The target was a stress-response A/B barrel domain-containing protein from Thalassospira.

Target sequence: MLRHIVLLQISDAVPASEIDGLLRELSEVALETPGIRAFVGGPKTPGSGMSQGFTHALTIDFTDALARDSYLSGLDKDGVGRRISEMTVGGLGGVLAINIDISDMKAPDDMAPKKLQAKWT

Starting antibody Fv, numbered sequentially along each chain: VH: EVQLVQSGAEVKKPGASVKVSCKASGYTSKTYLVHWVRQAPGQGLEWIGGISVSRGKKKYRRKFQGRVTMTADTSTSTVYMELSSLRSEDTAVYYCTRKPQEDADNVIKYWGQGTLVTVSS VL: DVQVTQSPSSLSASVGDRVTITCRSSQSISDLGVSKDLSWYLHKPGKAPQLLIYGESTRASGVPDRFSGSGSGTDFTLTISSLQPEDFATYYCLQEGKHTRTFGQGTKVEIK

Structure prediction before any mutation:
């Protein structure tokens, strides 16, 4: 199972209603896409440190790469990807995305890090 | 919790049209992705199509293409399915269904009570 | 279009029996190279269908643990480990692709 993590630097000039509309559209495309097991997204919490200018995050759990590619294709077909780049600081430079393999996750206790020390300074 | 309430039973003649409504009530989500499913007497469940209300996108099973129209009225949280050129084999209970938006469940979960449409001479 | 075939079409069983229902699907040309989802529903006359299993093997909230799903690719199984009186119903699998959604023809589980 793949976890797709997206961080967005949404411009301060974008009204909150447009951001909510975007998140709603992303969620609707996810509901149309087979192989999605979780969809969570929203703004960072107030007072979050070390955010490097990123304002919003999305996480999407896909059964496999086919599900992810289907979702991303759906976003491109509907022009949602271009709309995202119009809302971010520096277009695609305001988008950071990674995938991680979570197939070995078994229980919430196994997934809950405790006192994780950051090594990036 | 979302509840889906459908319009009452209808009796139609061959060649007529029927328009079935499906109103979401109670705790409605921000996203309206609604599917329609029918069951003819003695038959299994059959998917007809669906509508993504926020994006205005519609998908119909090929069998129904040209005879079915799905529309939405967001001011009343109501989705409609209209089936034209009715035949006796269109006699069925018609269900509206919805995927949850707030849960991790990307699956058809909520169902209306069903609307019996009878097509007879 | 995708075809979905359930087996058996009907069965008779007693309370406490183990019941196994299978679902086999084909691939639609419009869904080539697209991931698909399989879910299971229980349907009683006069009631709306009820979700049991989604994502091949995940139980829906509030569904008893006697219901389990398994399988991959084109072959899937619903198992009821110990049949209860409320489990006498018709069961459907549903395959969702990006463009198509296809129910199996149903399996009626009757009291012996």
């Amino acid at each position: 199972m793949l976890r797709h993590i997206v961080l967005l630097q949404i411009s301060d000039a974008v009204p909150a209603s447009e951001i909510d509309g975007l998140l709603r559209e992303l969620s609707e495309v996810a509901l149309e896409t087979p192989g999605i097991r979780a969809f969570v997204g929203g703004p960072k919490t107030p007072g979050s440190g070390m955010s490097q200018g990123f304002t919003h995050a999305l996480t999407i759990d896909f059964t496999d790469a086919l599900a992810r590619d289907s979702y991303l294709s759906g976003l491109d077909k509907d022009g949602v990807g271009r709309r995202i780049s119009e809302m971010t600081v520096g277009g695609l430079g305001g988008v950071l995305a990674i995938n991680i393999d979570i197939s070995d996750m078994k229980a919430p206790d196994d997934m809950a890090p405790k006192k994780l020390q950051a090594k990036w300074t | 919790e979302v509840q889906l309430v459908q319009s009452g039973a209808e009796v139609k003649k061959p060649g007529a049209s029927v328009k079935v409504s499906c109103k979401a009530s109670g705790y409605t989500s921000k996203t309206y992705l609604v599917h329609w499913v029918r069951q003819a007497p003695g038959q299994g469940l059959e998917w007809i199509g669906g509508i993504s209300v926020s994006r205005g996108k519609k998908k119909y099973r090929r069998k129904f293409q040209g005879r079915v129209t799905m529309t939405a009225d967001t001011s009343t949280s109501t989705v409609y399915m209209e089936l034209s050129s009715l035949r006796s084999e269109d006699t069925a209970v018609y269900y509206c269904t919805r995927k949850p938006q707030e849960d991790a469940d990307n699956v058809i979960k909520y169902w209306g009570q069903g609307t019996l449409v009878t097509v007879s001479s | 279009d995708v075809q979905v075939t359930q087996s058996p079409s009907s069965l008779s069983a007693s309370v406490g029996d183990r019941v196994t229902i299978t679902c086999r699907s084909s691939q639609s040309i419009s869904d080539l190279g697209v991931s698909k989802d399989l879910s299971w529903y229980l349907h009683k006359p006069g009631k709306a269908p009820q979700l049991l299993i989604y994502g091949e093997s995940t139980r829906a909230s509030g569904v008893p643990d006697r219901f389990s799903g398994s399988g991959s690719g084109t072959d899937f199984t619903l198992t009821i480990s110990s049949l209860q009186p409320e489990d006498f119903a018709t069961y459907y699998c549903l395959q969702e692709g990006k463009h198509t959604r296809t129910f199996g023809q149903g399996t009626k589980v009757e009291i012996k």

All structures and outcomes below were computed predictions, untested by experiment.

Round 1 tested heavy L33→F / light E56→D. The leucine had rested against target L31 and E32, and the glutamate had formed a salt bridge with target R37. Grafting the pair onto the starting design loosened its predicted grip, and both mutations were dropped. No reliable pose emerged, leaving the cause unresolved.

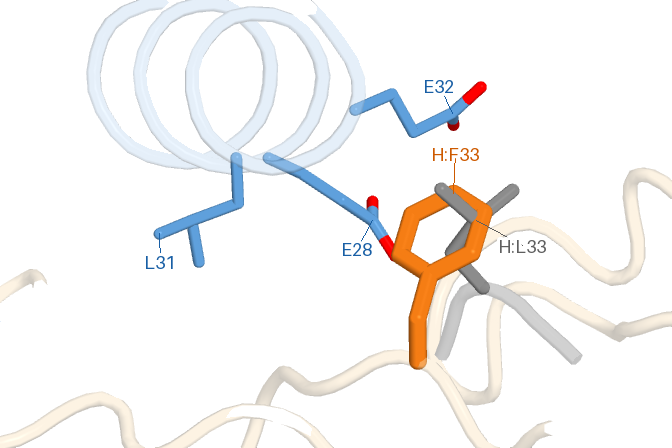
Heavy L33→F near target E28, L31 and E32, with the old side chain gray, the new one orange and target residues blue. In every panel, a dashed line is a polar contact in that particular model; only those that persist from model to model count as bonds in the text.

Round 2 tested heavy S54→F / light D37→E. The serine had hydrogen-bonded to target E28 through backbone and side chain; the aspartate had contacted target P34, G35 and R37. In this binder, the pair boosted predicted binding, and the variant became the incumbent. Heavy F54 kept the backbone bond and lay against target G21, R24 and E25, plausibly burying helix surface that serine could not cover. Light E37 retained the bond to the target G35 backbone and the R37 salt bridge, while light Y54 replaced light E56 as a contact for R37.

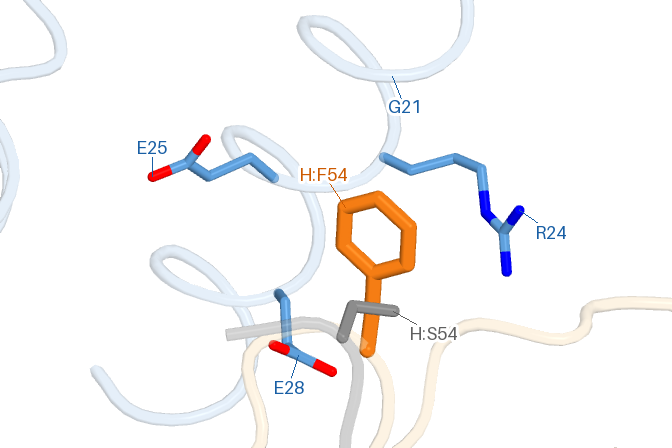
Heavy S54→F with target G21, R24, E25 and E28.

Round 3 introduced heavy S52→T / V53→M. The serine had touched target E28, to which the valine backbone had hydrogen-bonded. Here the pair kept modelled binding about steady and was not retained. Heavy T52 added a hydrogen bond to target E28 and contact with E32, without evident benefit. Methionine preserved the backbone bond, which needs no particular side chain.

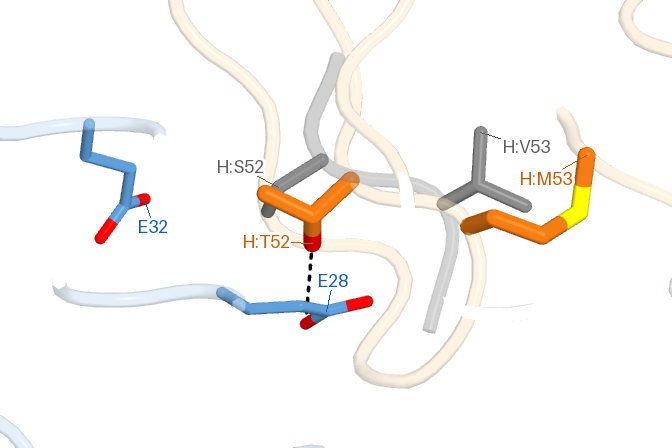
Heavy S52→T / V53→M with target E28 and E32.

Round 4 combined heavy R55→L / light S30→L / light E37→Q. The arginine had formed salt bridges with target E28, E32 and D78, the serine had grazed L66, and the glutamate had paired with R37. It seemed that the combination left predicted affinity far lower, so the incumbent stood. The variant could not be placed reliably, but removing charges that complemented the target was a likely cause.

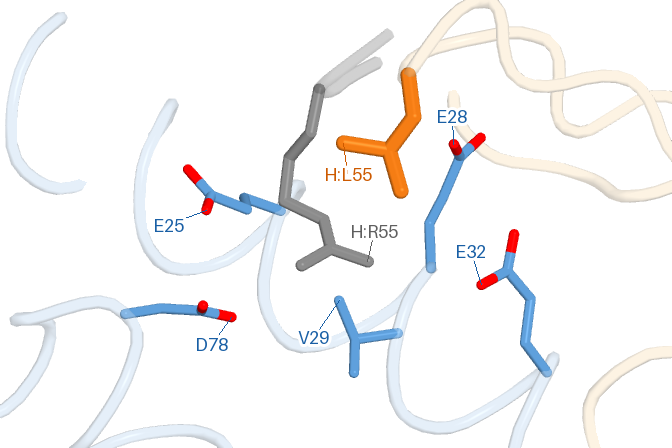
Heavy R55→L with target E25, E28, V29, E32 and D78.

Round 5 tested heavy V53→T / F54→S. Both backbones had bonded to target E28, and the ring had covered target G21, R24 and E25. Grafting the pair onto the incumbent loosened its modelled grip, and it was discarded. Heavy S54 hydrogen-bonded to target E28, but heavy T53 made no stable contact and heavy R55 lost its bridge to target E32. This suggested that the ring had mattered in round 2, although neither round isolated it.

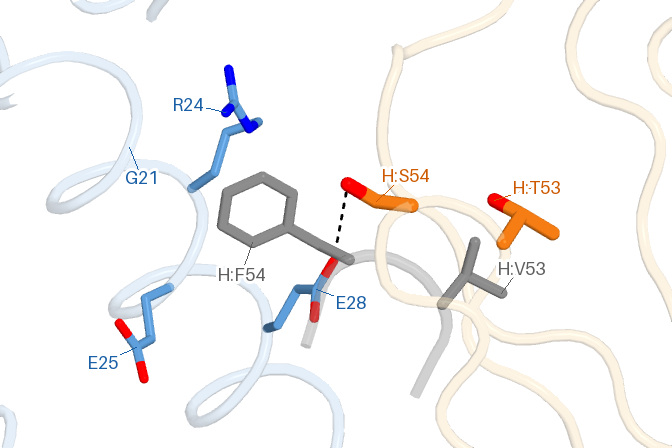
Heavy V53→T / F54→S with target G21, R24, E25 and E28.

Round 6 introduced heavy Y32→F / light S35→T. The tyrosine had brushed target E28 and L31; the serine had bonded to the target P34 backbone and touched L66 and A67. In this binder, the pair reduced predicted binding and was dropped. Heavy F32 stayed peripheral, whereas light T35 lost steady contact, perhaps because its extra methyl group fitted poorly.

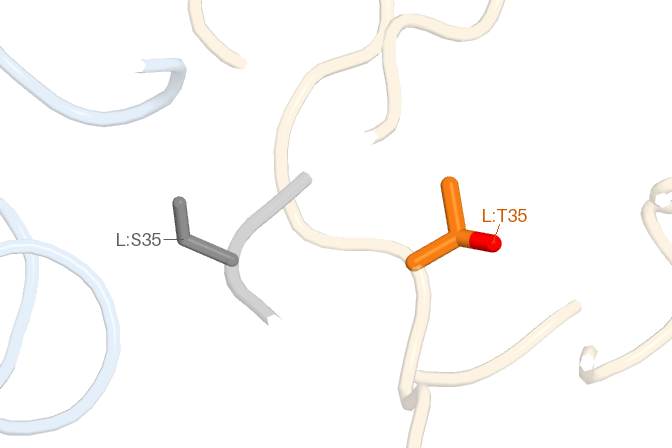
Light S35→T, with the old binder laid onto the new pose and no target residue near enough to draw.

Round 7 tested heavy T31→V, where threonine had lain against target S27 and E28. Here the mutation raised computed binding and was carried forward. Valine kept those contacts and also reached target R24. Exchanging a hydroxyl for a methyl preserved the branched shape and probably suited the aliphatic portions of the helix side chains.

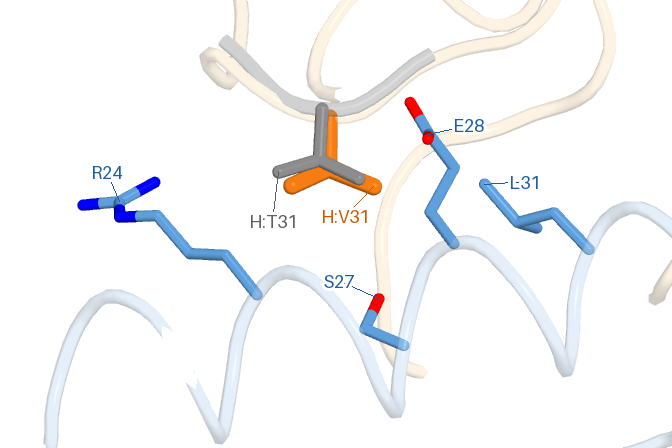
Heavy T31→V with target R24, S27, E28 and L31.

Round 8 paired heavy Y32→F / light D31→S. The tyrosine had skimmed target E28 and L31, and the aspartate had made no lasting contact. The pair appeared to leave predicted affinity lower and was set aside. Heavy F32 kept the same faint contacts and light S31 grazed target L66, which did not explain the loss. Heavy Y32→F was shared with round 6, making it suspect, though unproven.

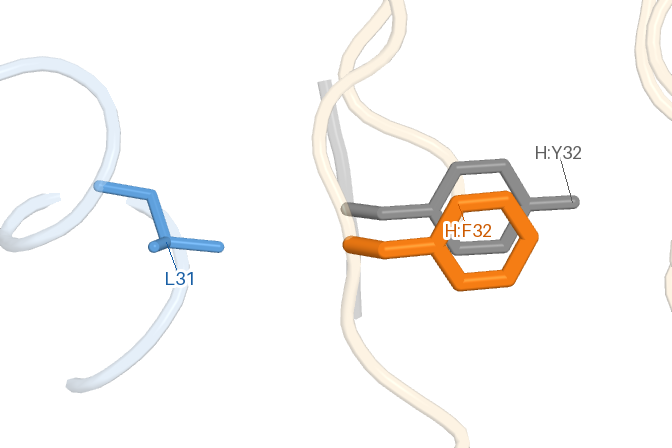
Heavy Y32→F with target L31.

Round 9 combined heavy P100→V / heavy Q101→F / light S30→Y. Both heavy residues had only brushed target L31, and the serine had grazed target L66. Grafting the set onto the incumbent improved its predicted grip, and all three were kept. Heavy F101 settled against target A30, L31, I36, R37, A38 and F39, and heavy N106 gained a bond to the target I36 backbone. Heavy V100 remained marginal and light Y30 had no stable contact, so the ring's burial in this largely hydrophobic patch was the likeliest reason, though it was not tested alone.

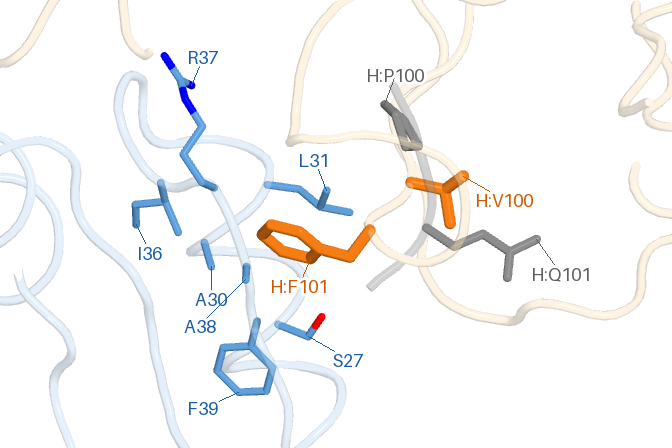
Heavy P100→V / Q101→F with target S27, A30, L31 and I36 to F39, the old binder laid onto the new pose.

Round 10 tested heavy L33→D / heavy R55→H / light E96→S. The leucine had touched target L31 and E32, the arginine had bridged to E28 and E32, and the glutamate had skimmed P34. In this binder, the set sharply reduced modelled binding and was rejected. No dependable pose was obtained; adding an acid while removing an arginine beside the acidic helix was presumably unfavorable.

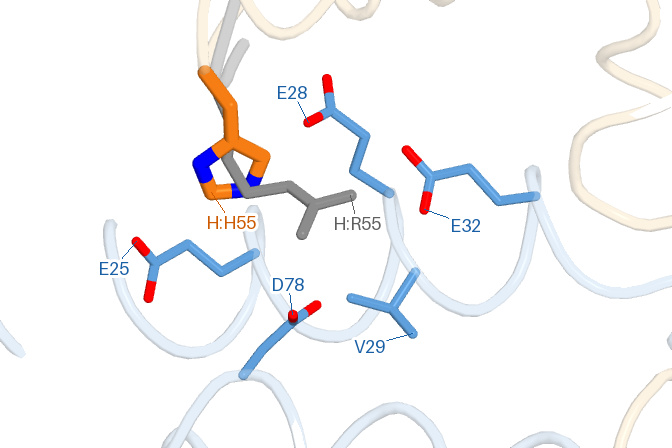
Heavy R55→H with target E25, E28, V29, E32 and D78, the variant laid onto the earlier design's pose.

Round 11 introduced heavy R55→N alone. The arginine had lain against target E25 and paired with E28 and E32. Here the mutation greatly lowered predicted binding, and arginine was retained. Asparagine still hydrogen-bonded to target E28 but formed no salt bridges, implying that charge and reach mattered here, consistent with rounds 4 and 10.

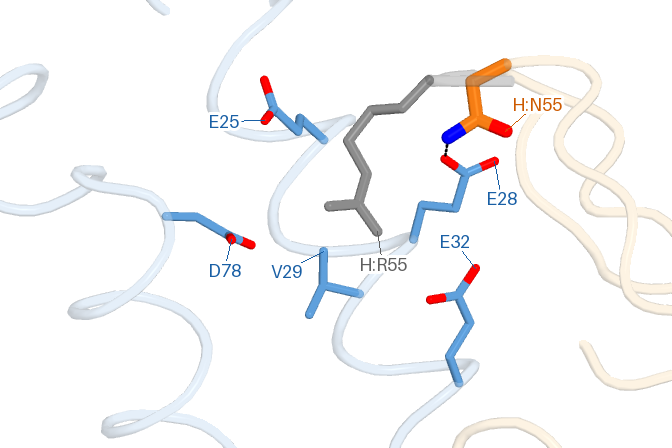
Heavy R55→N with target E25, E28, V29, E32 and D78.

Round 12 tested light V34→I, where valine had scarcely reached target L66 and S70. The mutation seemed to leave computed affinity about where it was and was not adopted. Isoleucine made the same glancing contacts, suggesting that its extra carbon buried little.

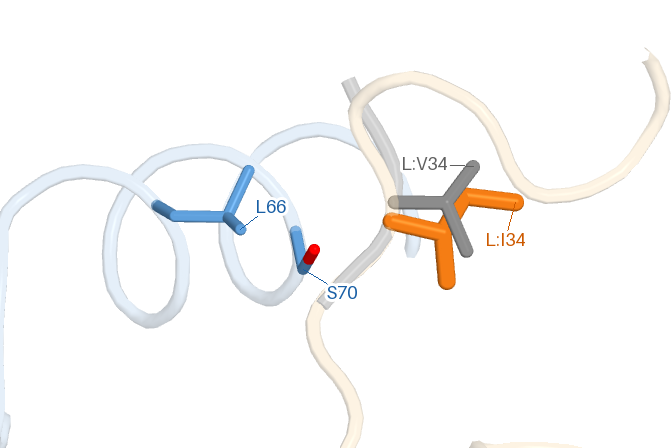
Light V34→I with target L66 and S70.

Round 13 paired light G33→Y / S35→F. The glycine had grazed target L66 and S70; the serine had hydrogen-bonded with P34 and S70 and touched L66 and A67. Grafting the pair onto the incumbent loosened its expected grip, and neither was kept. Light Y33 found no steady partner, while light F35 touched target P34, G35, D64, L66 and A67 without hydrogen bonds. Broader packing may not have compensated for those bonds, or losing glycine may have strained the loop.

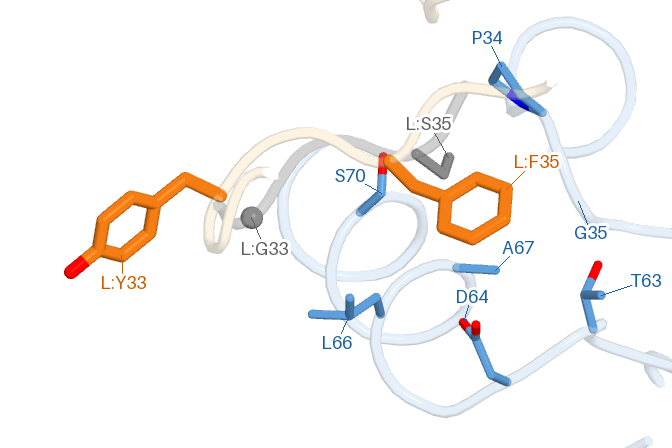
Light G33→Y / S35→F with target P34, G35, T63, D64, L66, A67 and S70.

Round 14 combined heavy L33→N / heavy S52→R / light E37→Y. The leucine had touched target L31 and E32, the serine had bonded to E32, and the glutamate had paired with R37. In this binder, the set greatly reduced predicted binding and was discarded. Heavy N33 gained hydrogen bonds to target E28 and E32, but heavy R52 lay against them without a salt bridge, and light Y37 only touched target P34. The lost R37 pairing, crowding by arginine or burial of a polar amide could each have contributed.

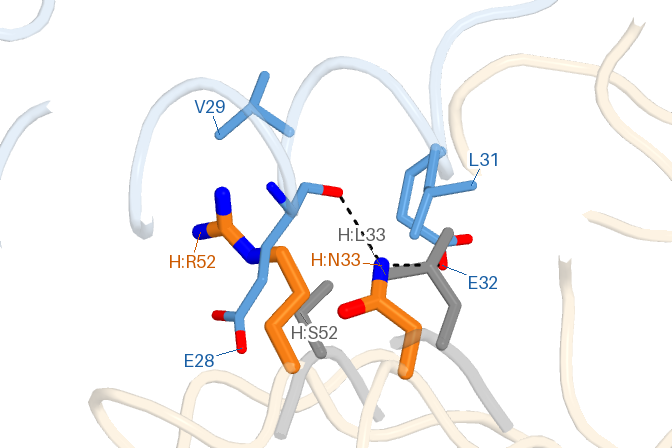
Heavy L33→N / S52→R with target E28, V29, L31 and E32.

Round 15 tested heavy L33→V, again replacing the leucine against target L31 and E32. Here the mutation kept modelled binding roughly steady, and the incumbent remained. Valine retained target L31 but not E32, suggesting that the hydrophobic contact sufficed.

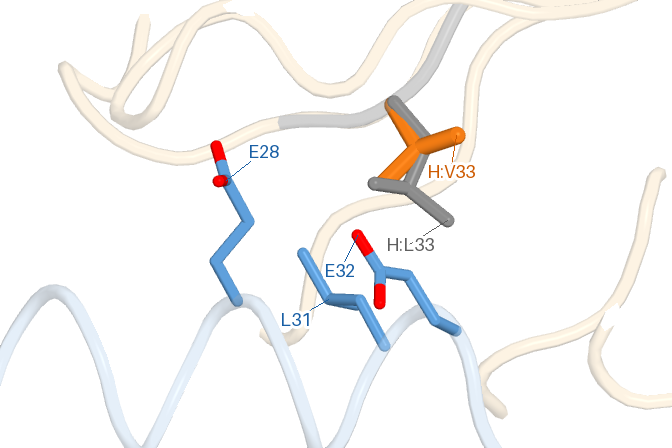
Heavy L33→V with target E28, L31 and E32.

The best design was that of round 9, carrying heavy T31→V / S54→F / P100→V / Q101→F and light S30→Y / D37→E. It had a confidently modelled interface and was predicted to bind far better than the start.

Final sequence: VH: EVQLVQSGAEVKKPGASVKVSCKASGYTSKVYLVHWVRQAPGQGLEWIGGISVFRGKKKYRRKFQGRVTMTADTSTSTVYMELSSLRSEDTAVYYCTRKVFEDADNVIKYWGQGTLVTVSS VL: DVQVTQSPSSLSASVGDRVTITCRSSQSIYDLGVSKELSWYLHKPGKAPQLLIYGESTRASGVPDRFSGSGSGTDFTLTISSLQPEDFATYYCLQEGKHTRTFGQGTKVEIK

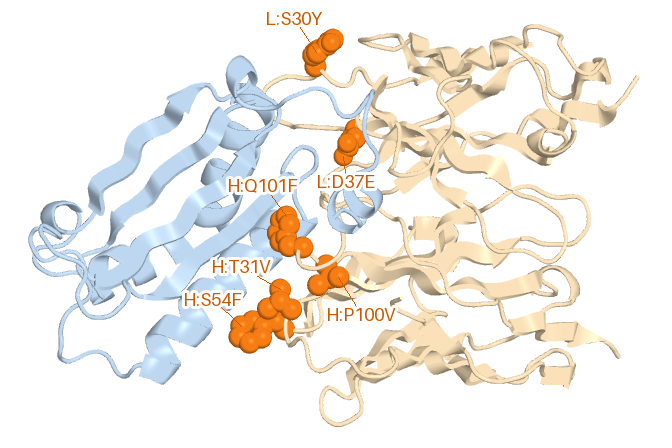
The final complex, with the target pale blue, the binder pale orange and side chains differing from the start as orange spheres.

Overall, the predictions favored arginine at heavy 55, facing target E28 and E32, supported by nonpolar packing along that helix: valine at heavy 31, phenylalanine at heavy 54, and leucine or valine at heavy 33. They also favored phenylalanine at heavy 101, between target L31 and the R37 to F39 strand, with heavy N106 bonding to nearby target backbone. On the light chain, the preferred designs had a small hydrogen-bonding serine at 35 and an acid at 37 opposite target R37. The evidence was most direct for heavy 31 and 55, where single mutations changed the outcome. The predictions disfavored replacing heavy R55 and, in combinations only, polar or aromatic residues at heavy 33, phenylalanine at heavy 32, larger residues at light 35 and neutral ones at light 37.